# Helices against a tryptophan: a minibinder interface

A tryptophan stands out at this binding site, sitting in a target loop that two helices of the starting binder gathered around. It belongs to a reverse transcriptase zinc-binding domain-containing protein from Arion vulgaris, and the sequence used may represent just one domain.

Target sequence: MGLRDSAACTCGAPKQSPEHILQDCPSLSSERLEIWPTETTLQDKLWGTGEDLKRTALFMSQNGVVT

Starting minibinder, 94 residues: NNHHLSKKEKKEIKKLAKKVIKRIKRYLKLFRKKLRRYKKSGKASALKIAELEAVIMMHEVQLKALEAGAPPSLELLYAIMEVHLIFYFMFFGN

Here is the predicted structure of the unmutated complex.
Amino acid sequence: MGLRDSAACTCGAPKQSPEHILQDCPSLSSERLEIWPTETTLQDKLWGTGEDLKRTALFMSQNGVVT
Amino acid sequence: NNHHLSKKEKKEIKKLAKKVIKRIKRYLKLFRKKLRRYKKSGKASALKIAELEAVIMMHEVQLKALEAGAPPSLELLYAIMEVHLIFYFMFFGN
């Protein structure tokens, strides 16, 4: 997975990645806090309850529209 | 009495899980191909590429869990099917 050039994030991180957008990117922190008001692990965002999966889908569809 | 309903529910969950596994495998092929095209064309933003990579990661985790044989709840299976439609629309809609 590291063979392809991943573009940097505009927040300054060297690599735009799933982990970055879901957990770390400060440009998306407001969106993350709105969707996950309590701390939620990456594992649960990818494979948790049905509600966890729906929240992750909402987050990603929301960001696709905005940016 | 309860045994009759419980056995039928278990069979239905197993049948649905098999269908979901087949859908995940189909979607993974489509999404991986789309990811290659995004990276090759240069038209997709870094954010869009990361989103697609996250969707692929979710499908891979779902597949591993379902193939490991842990019986999921009906609620989880319905949620998976709902998010599959959302993800498909994000990248193949319009």
């Amino acid at each position: 997975m590291g063979l392809r050039d991943s573009a940097a994030c505009t927040c300054g991180a060297p690599k735009q990645s799933p982990e970055h957008i879901l957990q770390d990117c400060p440009s998306l922190s407001s969106e993350r806090l709105e969707i996950w008001p309590t701390e939620t692990t990456l594992q649960d965002k990818l494979w948790g309850t049905g509600e966890d999966l729906k929240r992750t889908a909402l987050f990603m569809s929301q960001n696709g529209v905005v940016t | 009495n309860n045994h009759h309903l419980s056995k039928k529910e278990k069979k239905e969950i197993k049948k649905l899980a098999k269908k979901v596994i087949k859908r995940i495998k189909r979607y993974l092929k489509l999404f991986r191909k789309k990811l290659r095209r995004y990276k090759k064309s240069g038209k997709a933003s870094a954010l869009k590429i990361a989103e697609l990579e996250a969707v692929i990661m979710m499908h891979e985790v779902q597949l591993k869990a379902l193939e490991a044989g842990a019986p999921p709840s009906l609620e989880l299976l319905y949620a998976i099917m709902e998010v599959h439609l959302i993800f498909y629309f994000m990248f193949f809609g319009n």

All structures and outcomes described here were computed, and none was measured.

The binder's second helix ran from target Gln16 and Pro18 past Met60 to that tryptophan, Trp47. Its third helix returned along the target helix bearing Lys54, Ala57 and Met60. Each trial modified the best design so far, and substitutions were carried forward only when the modelled interface improved.

## The Trp47 loop and the adjoining helix

Trial 1 changed binder Ile80 to Arg and Glu82 to Thr. The isoleucine had rested against target Trp47, while the glutamate formed a salt bridge with target Lys54. The modelled interface deteriorated sharply, leaving no reliable placement for the binder. Putting a charge into nonpolar packing may have been costly, but the two effects could not be separated.

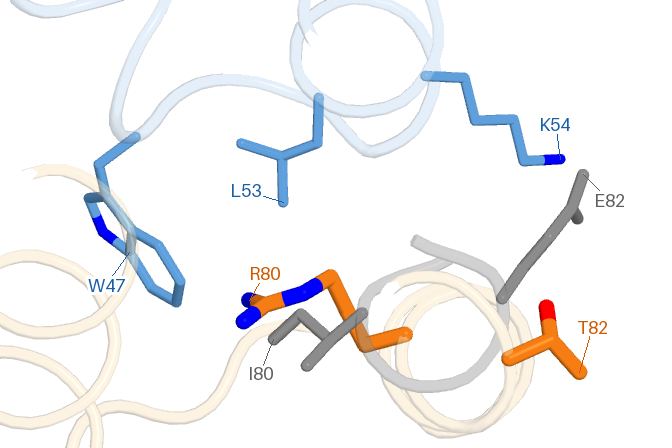
Ile80 to Arg and Glu82 to Thr laid onto the earlier pose, with old side chains gray, new ones orange, and target Trp47, Leu53 and Lys54 blue. The close-ups each come from a single predicted structure, whose polar contacts are dashed; the text counts only contacts that most of the models share.

Trial 2 took Val55, a second-helix residue touching target Met60, to Phe. A large deterioration followed, and the complex could not be modelled with confidence. There may have been too little room for an aromatic ring.

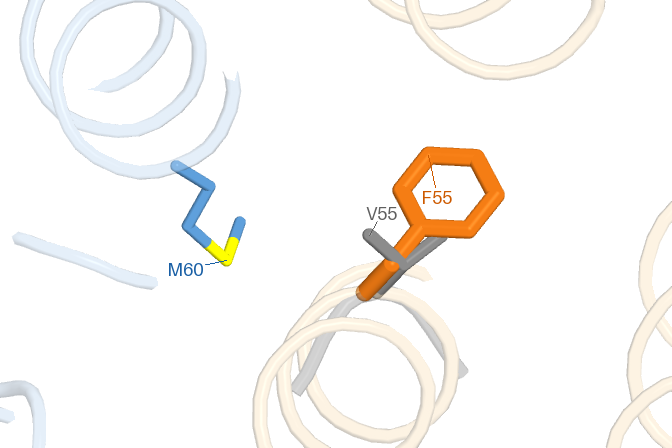
Val55 to Phe beside target Met60.

On the third helix, trial 3 combined Leu76 to Tyr with Glu82 to Lys, altering partners of target Trp47 and Lys54, respectively. The modelled interface deteriorated severely, with no dependable binding arrangement. Repulsion between the lysines or the bulk of tyrosine could have contributed.

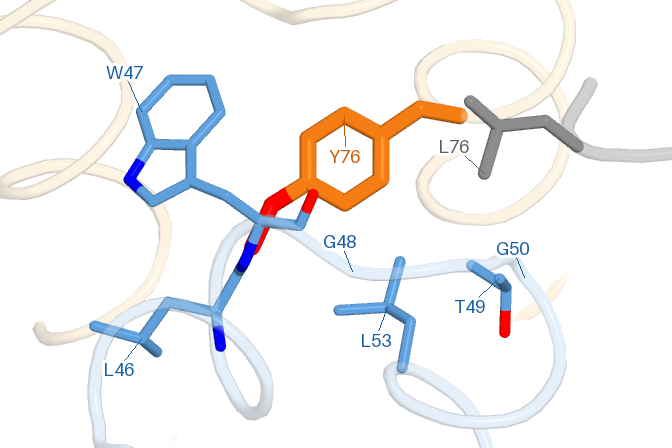
Leu76 to Tyr near target Trp47, Gly48 and Leu53.

## The surface around Pro18 and Ile21

In trial 4, binder Ala54, which lay against target Pro18 and Met60, became Met. The modelled interface deteriorated. Methionine additionally reached target Ile21 and Leu22, but binder Ala50 lost target Ile21 and binder Met90 lost target Ser61. The long side chain may have shifted the surrounding packing.

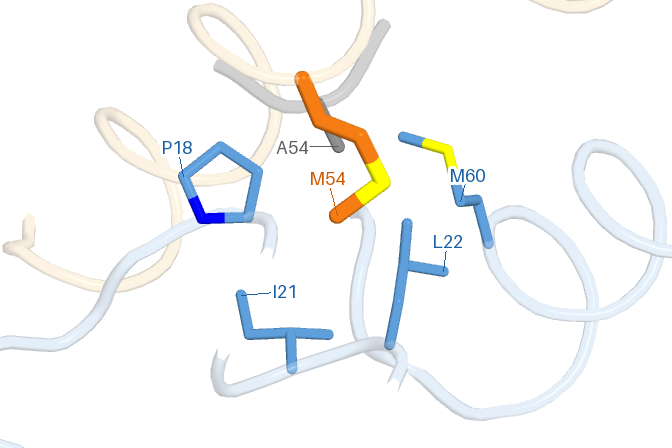
Ala54 to Met among target Pro18, Ile21, Leu22 and Met60.

Trial 5 paired Ala50 to Thr with Leu76 to Lys. The alanine had touched target Gln16, Ser17 and Ile21, and the leucine target Trp47. The modelled interface improved, and both substitutions were kept. Thr50 added contact with target Pro18 and a hydrogen bond to target Gln16, which also bonded to the backbone of binder Ala46. Lys76 stayed against the tryptophan while hydrogen-bonding to the backbone of target Gly48. Adding polar bonds while preserving packing probably helped, though neither substitution was tested alone.

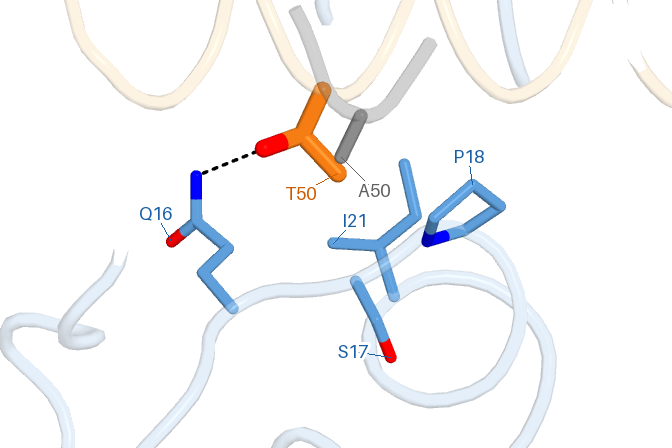
Ala50 to Thr with target Gln16, Ser17, Pro18 and Ile21.

Binder Glu51, by then resting on target Met60, was changed to Met in trial 6. This improved the modelled interface and was carried forward. Methionine contacted target Ile21, Met60 and Asn63, suggesting that this largely nonpolar patch suited a hydrophobic side chain better than a carboxylate.

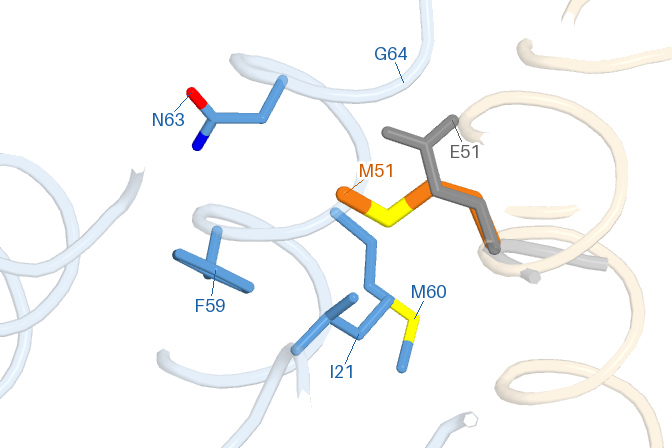
Glu51 to Met near target Ile21, Met60 and Asn63.

Trial 7 changed Ala54 to Ile at its contact with target Pro18 and Met60. The modelled interface was essentially unchanged. Isoleucine added target Ile21 and Leu22, but binder Met51 lost Ile21 and binder Met58 lost target Leu53, so gains and losses may have cancelled.

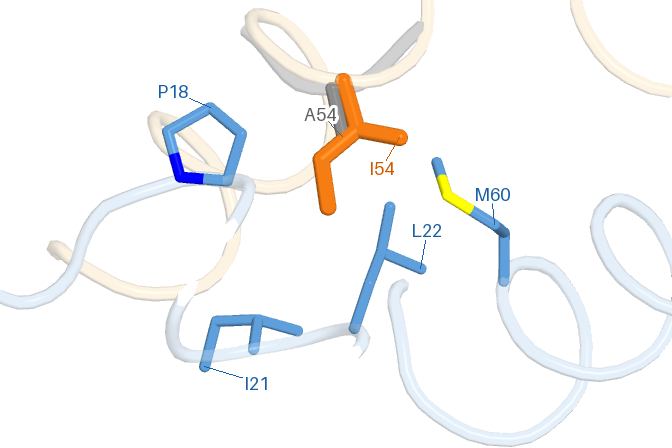
Ala54 to Ile among target Pro18, Ile21, Leu22 and Met60.

## Around Trp47 and Lys54

Trial 8 changed Ala79 to Val, where the third helix met target Gly50 and Lys54. The modelled interface held steady. Valine kept both partners, while binder Glu82 and Val83 lost contact with Lys54, a hint that the salt bridge contributed little.

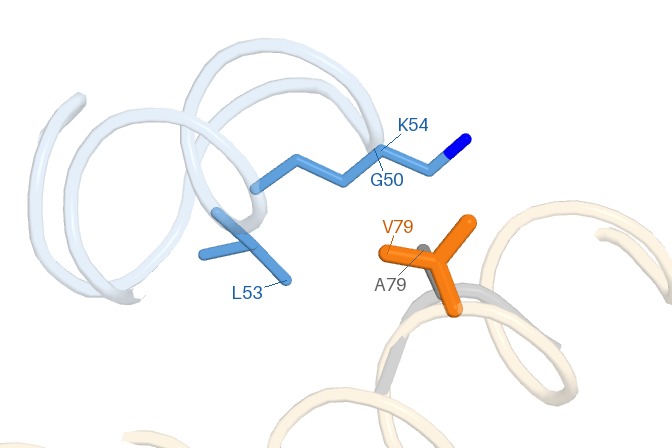
Ala79 to Val beside target Gly50 and Lys54.

Binder Val61, then lying against target Leu46, became Tyr in trial 9. There was no appreciable change in the modelled interface. The ring also reached target Trp47, as did binder Pro72, but the already well-covered tryptophan apparently had little more to offer.

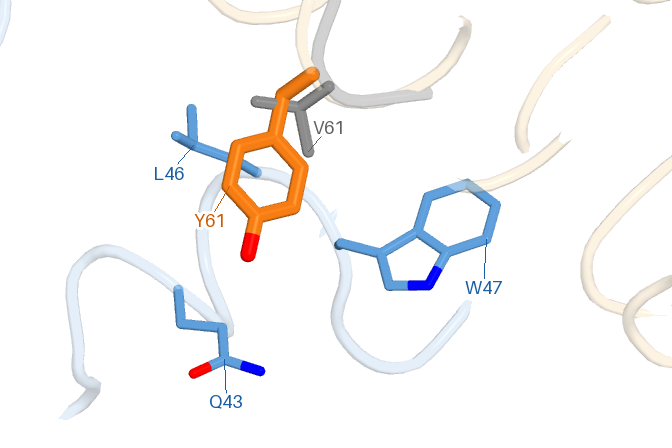
Val61 to Tyr near target Leu46 and Trp47.

Trial 10 changed Leu66 to Ile, on the second helix against target Trp47. The modelled interface fared about the same. Isoleucine preserved the contact, as might be expected from its similar size and chemistry, and binder Val61 and Pro72 also met the tryptophan without evident benefit.

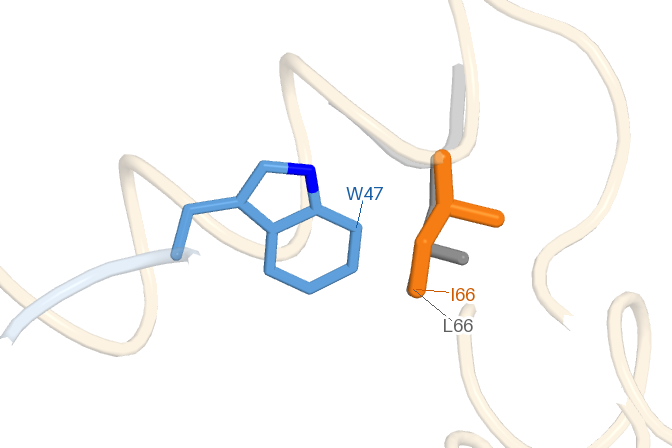
Leu66 to Ile beside target Trp47.

Trial 11 combined Lys76 to Gln with Phe87 to Leu. The lysine had engaged target Trp47 and the Gly48 backbone, and the phenylalanine target Ala57 and Met60. The modelled interface stayed level. Both replacements kept those interactions despite shifts nearby. Glutamine can also donate a hydrogen bond, so position 76 probably did not need a positive charge.

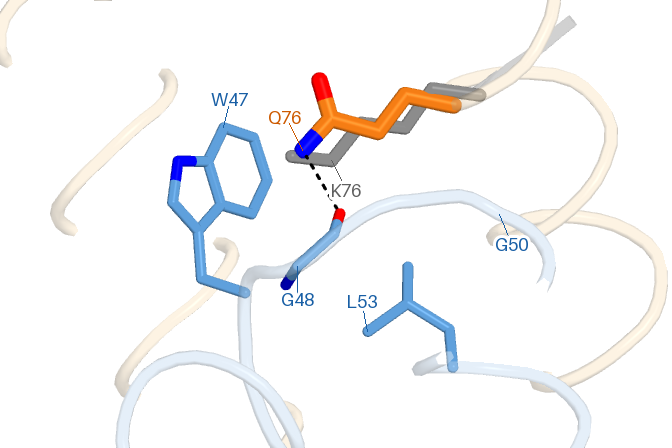
Lys76 to Gln near target Trp47 and Gly48.

In trial 12, Pro72, a binder loop residue that only grazed target Trp47, became Val. This made little difference to the modelled interface. Valine remained just as peripheral, presumably too distant to matter.

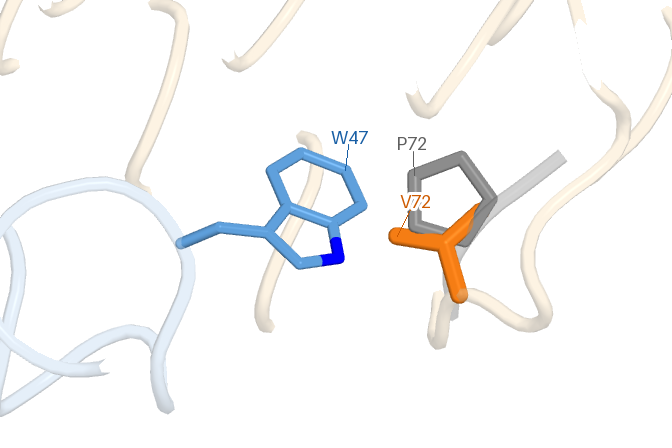
Pro72 to Val near target Trp47.

Trial 13 changed Glu82 to Asp, shortening the salt-bridge partner of target Lys54. The modelled interface neither improved nor deteriorated. Aspartate scarcely reached the lysine, further evidence that the bridge was dispensable.

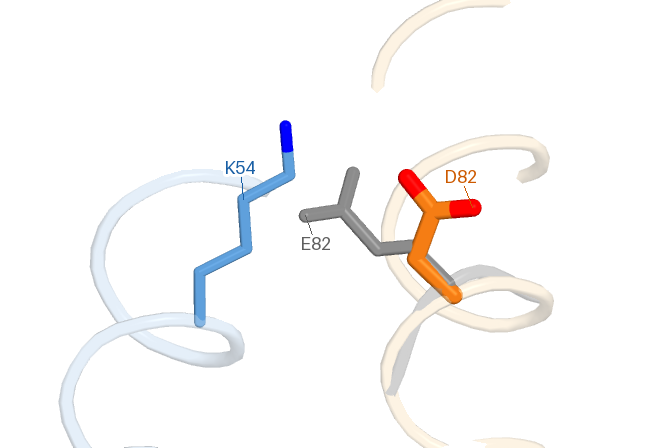
Glu82 to Asp near target Lys54.

Trial 14 changed Ala79 to Leu, opposite target Gly50 and Lys54. The modelled interface deteriorated. Leucine found no new partner, while binder Met58 lost its packing with target Leu53, and binder Glu82 with target Lys54. Since valine had been tolerated, leucine may have exceeded the available space.

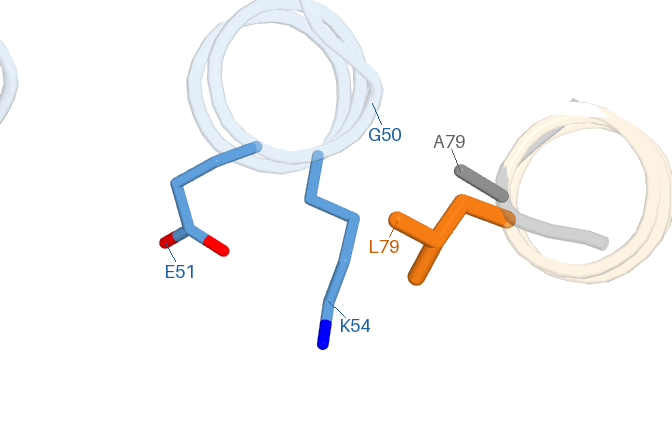
Ala79 to Leu beside target Gly50, Glu51 and Lys54.

## From Gln16 across to the Met60 helix

Trial 15 changed binder Met51 to Phe, at its contact with target Ile21, Met60 and Asn63. The modelled interface improved, making this the best design so far. The ring kept those partners and added target Phe59 and Gly64. Its broad, rigid face probably covered the patch more fully than methionine had.

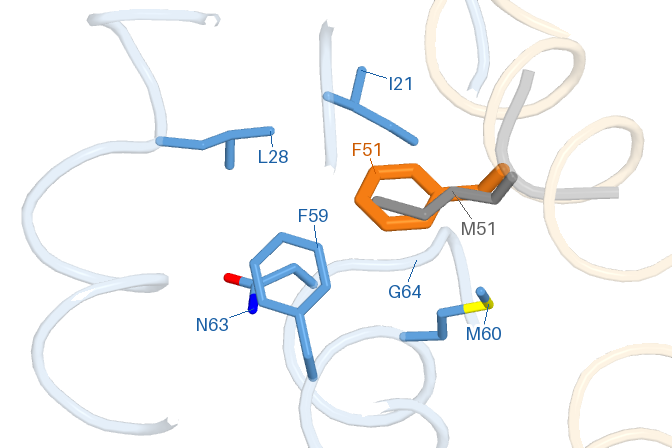
Met51 to Phe among target Ile21, Phe59, Met60, Asn63 and Gly64.

Binder Val55, by then only brushing target Met60, became Tyr in trial 16. The modelled interface deteriorated greatly. Tyrosine touched target Met60 and Val66 and hydrogen-bonded to the Met60 backbone, but binder Ala46 and Thr50 lost their hydrogen bonds to target Gln16. Together with trial 2, this suggested that a ring here levered the helix out of position.

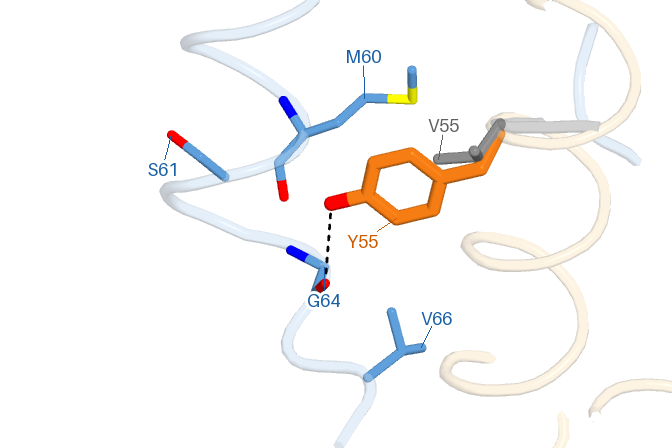
Val55 to Tyr near target Met60 and Val66.

Trial 17 changed Thr50 to His. Threonine had hydrogen-bonded to target Gln16 and also touched Ser17, Pro18 and Ile21. The result was a deterioration of the modelled interface. Histidine kept the bond but lost Ser17 and Pro18, and binder Ala46 no longer bonded to Gln16. A compact shape therefore seemed to matter alongside polarity.

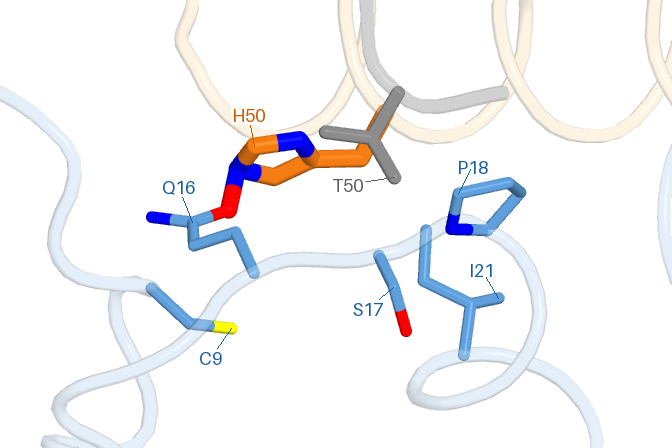
Thr50 to His with target Gln16, Ser17, Pro18 and Ile21.

Trial 18 repeated Ala54 to Ile, against target Pro18 and Met60, with binder Phe51 now nearby. The modelled interface remained comparable. Isoleucine again reached target Ile21 and Leu22, gains perhaps offset as binder Glu53 lost target Pro18 and binder Met58 lost target Leu53.

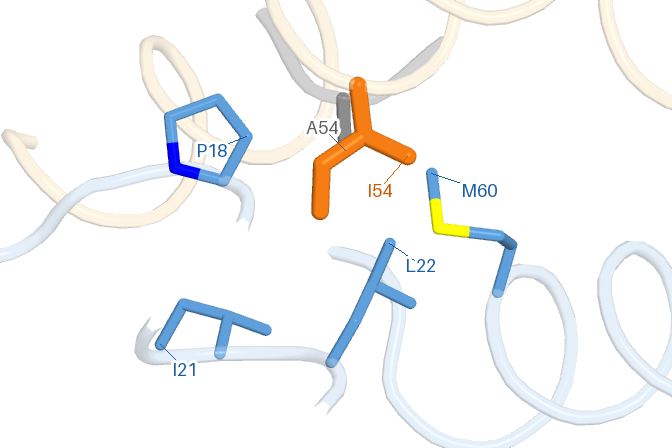
Ala54 to Ile with target Pro18, Ile21, Leu22 and Met60.

Trial 19 changed Glu82 to Met, removing the charge paired with target Lys54. The modelled interface was little affected. Methionine lay against the lysine without a salt bridge, again implying that the charge was optional.

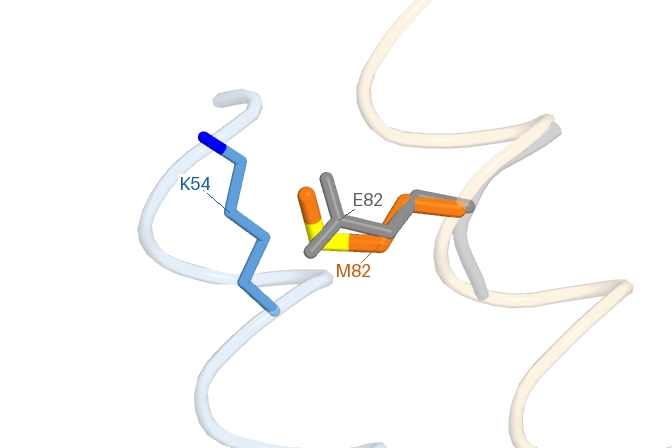
Glu82 to Met beside target Lys54.

## What this target wants from a binder

The best design overall came from trial 15 and carried Ala50 to Thr, Glu51 to Phe and Leu76 to Lys. Its modelled interface was greatly improved over the start and was predicted with confidence.

Final sequence: NNHHLSKKEKKEIKKLAKKVIKRIKRYLKLFRKKLRRYKKSGKASALKITFLEAVIMMHEVQLKALEAGAPPSLEKLYAIMEVHLIFYFMFFGN

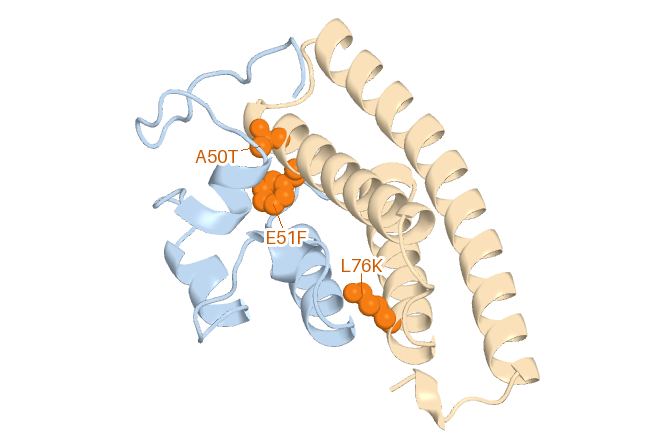
The final complex, with the target pale blue, the binder pale orange and side chains that differ from the start as orange spheres.

The predictions favored a large hydrophobic side chain at binder position 51, with Phe the best tried, against target Ile21, Phe59 and Met60. They also favored, as a pair, a compact hydrogen-bonding Thr50 beside target Gln16 and a long hydrogen-bond donor at position 76 that lay along target Trp47 and reached the Gly48 backbone. Between these ends, binder Met57, Met58, Ile80, Val83 and Phe87 supplied nonpolar packing, although their individual contributions were not isolated.

The models gave no reward for extra contact with target Trp47, and little for the salt bridge to target Lys54. On the binder, they disfavored aromatic rings at 55 most strongly among single substitutions, and also Met at 54, Leu at 79 and His at 50. Arg80 with Thr82, and Tyr76 with Lys82, were strongly disfavored pairs. Added bulk was predicted to help at position 51, whereas small side chains sufficed at 54, 55 and 79.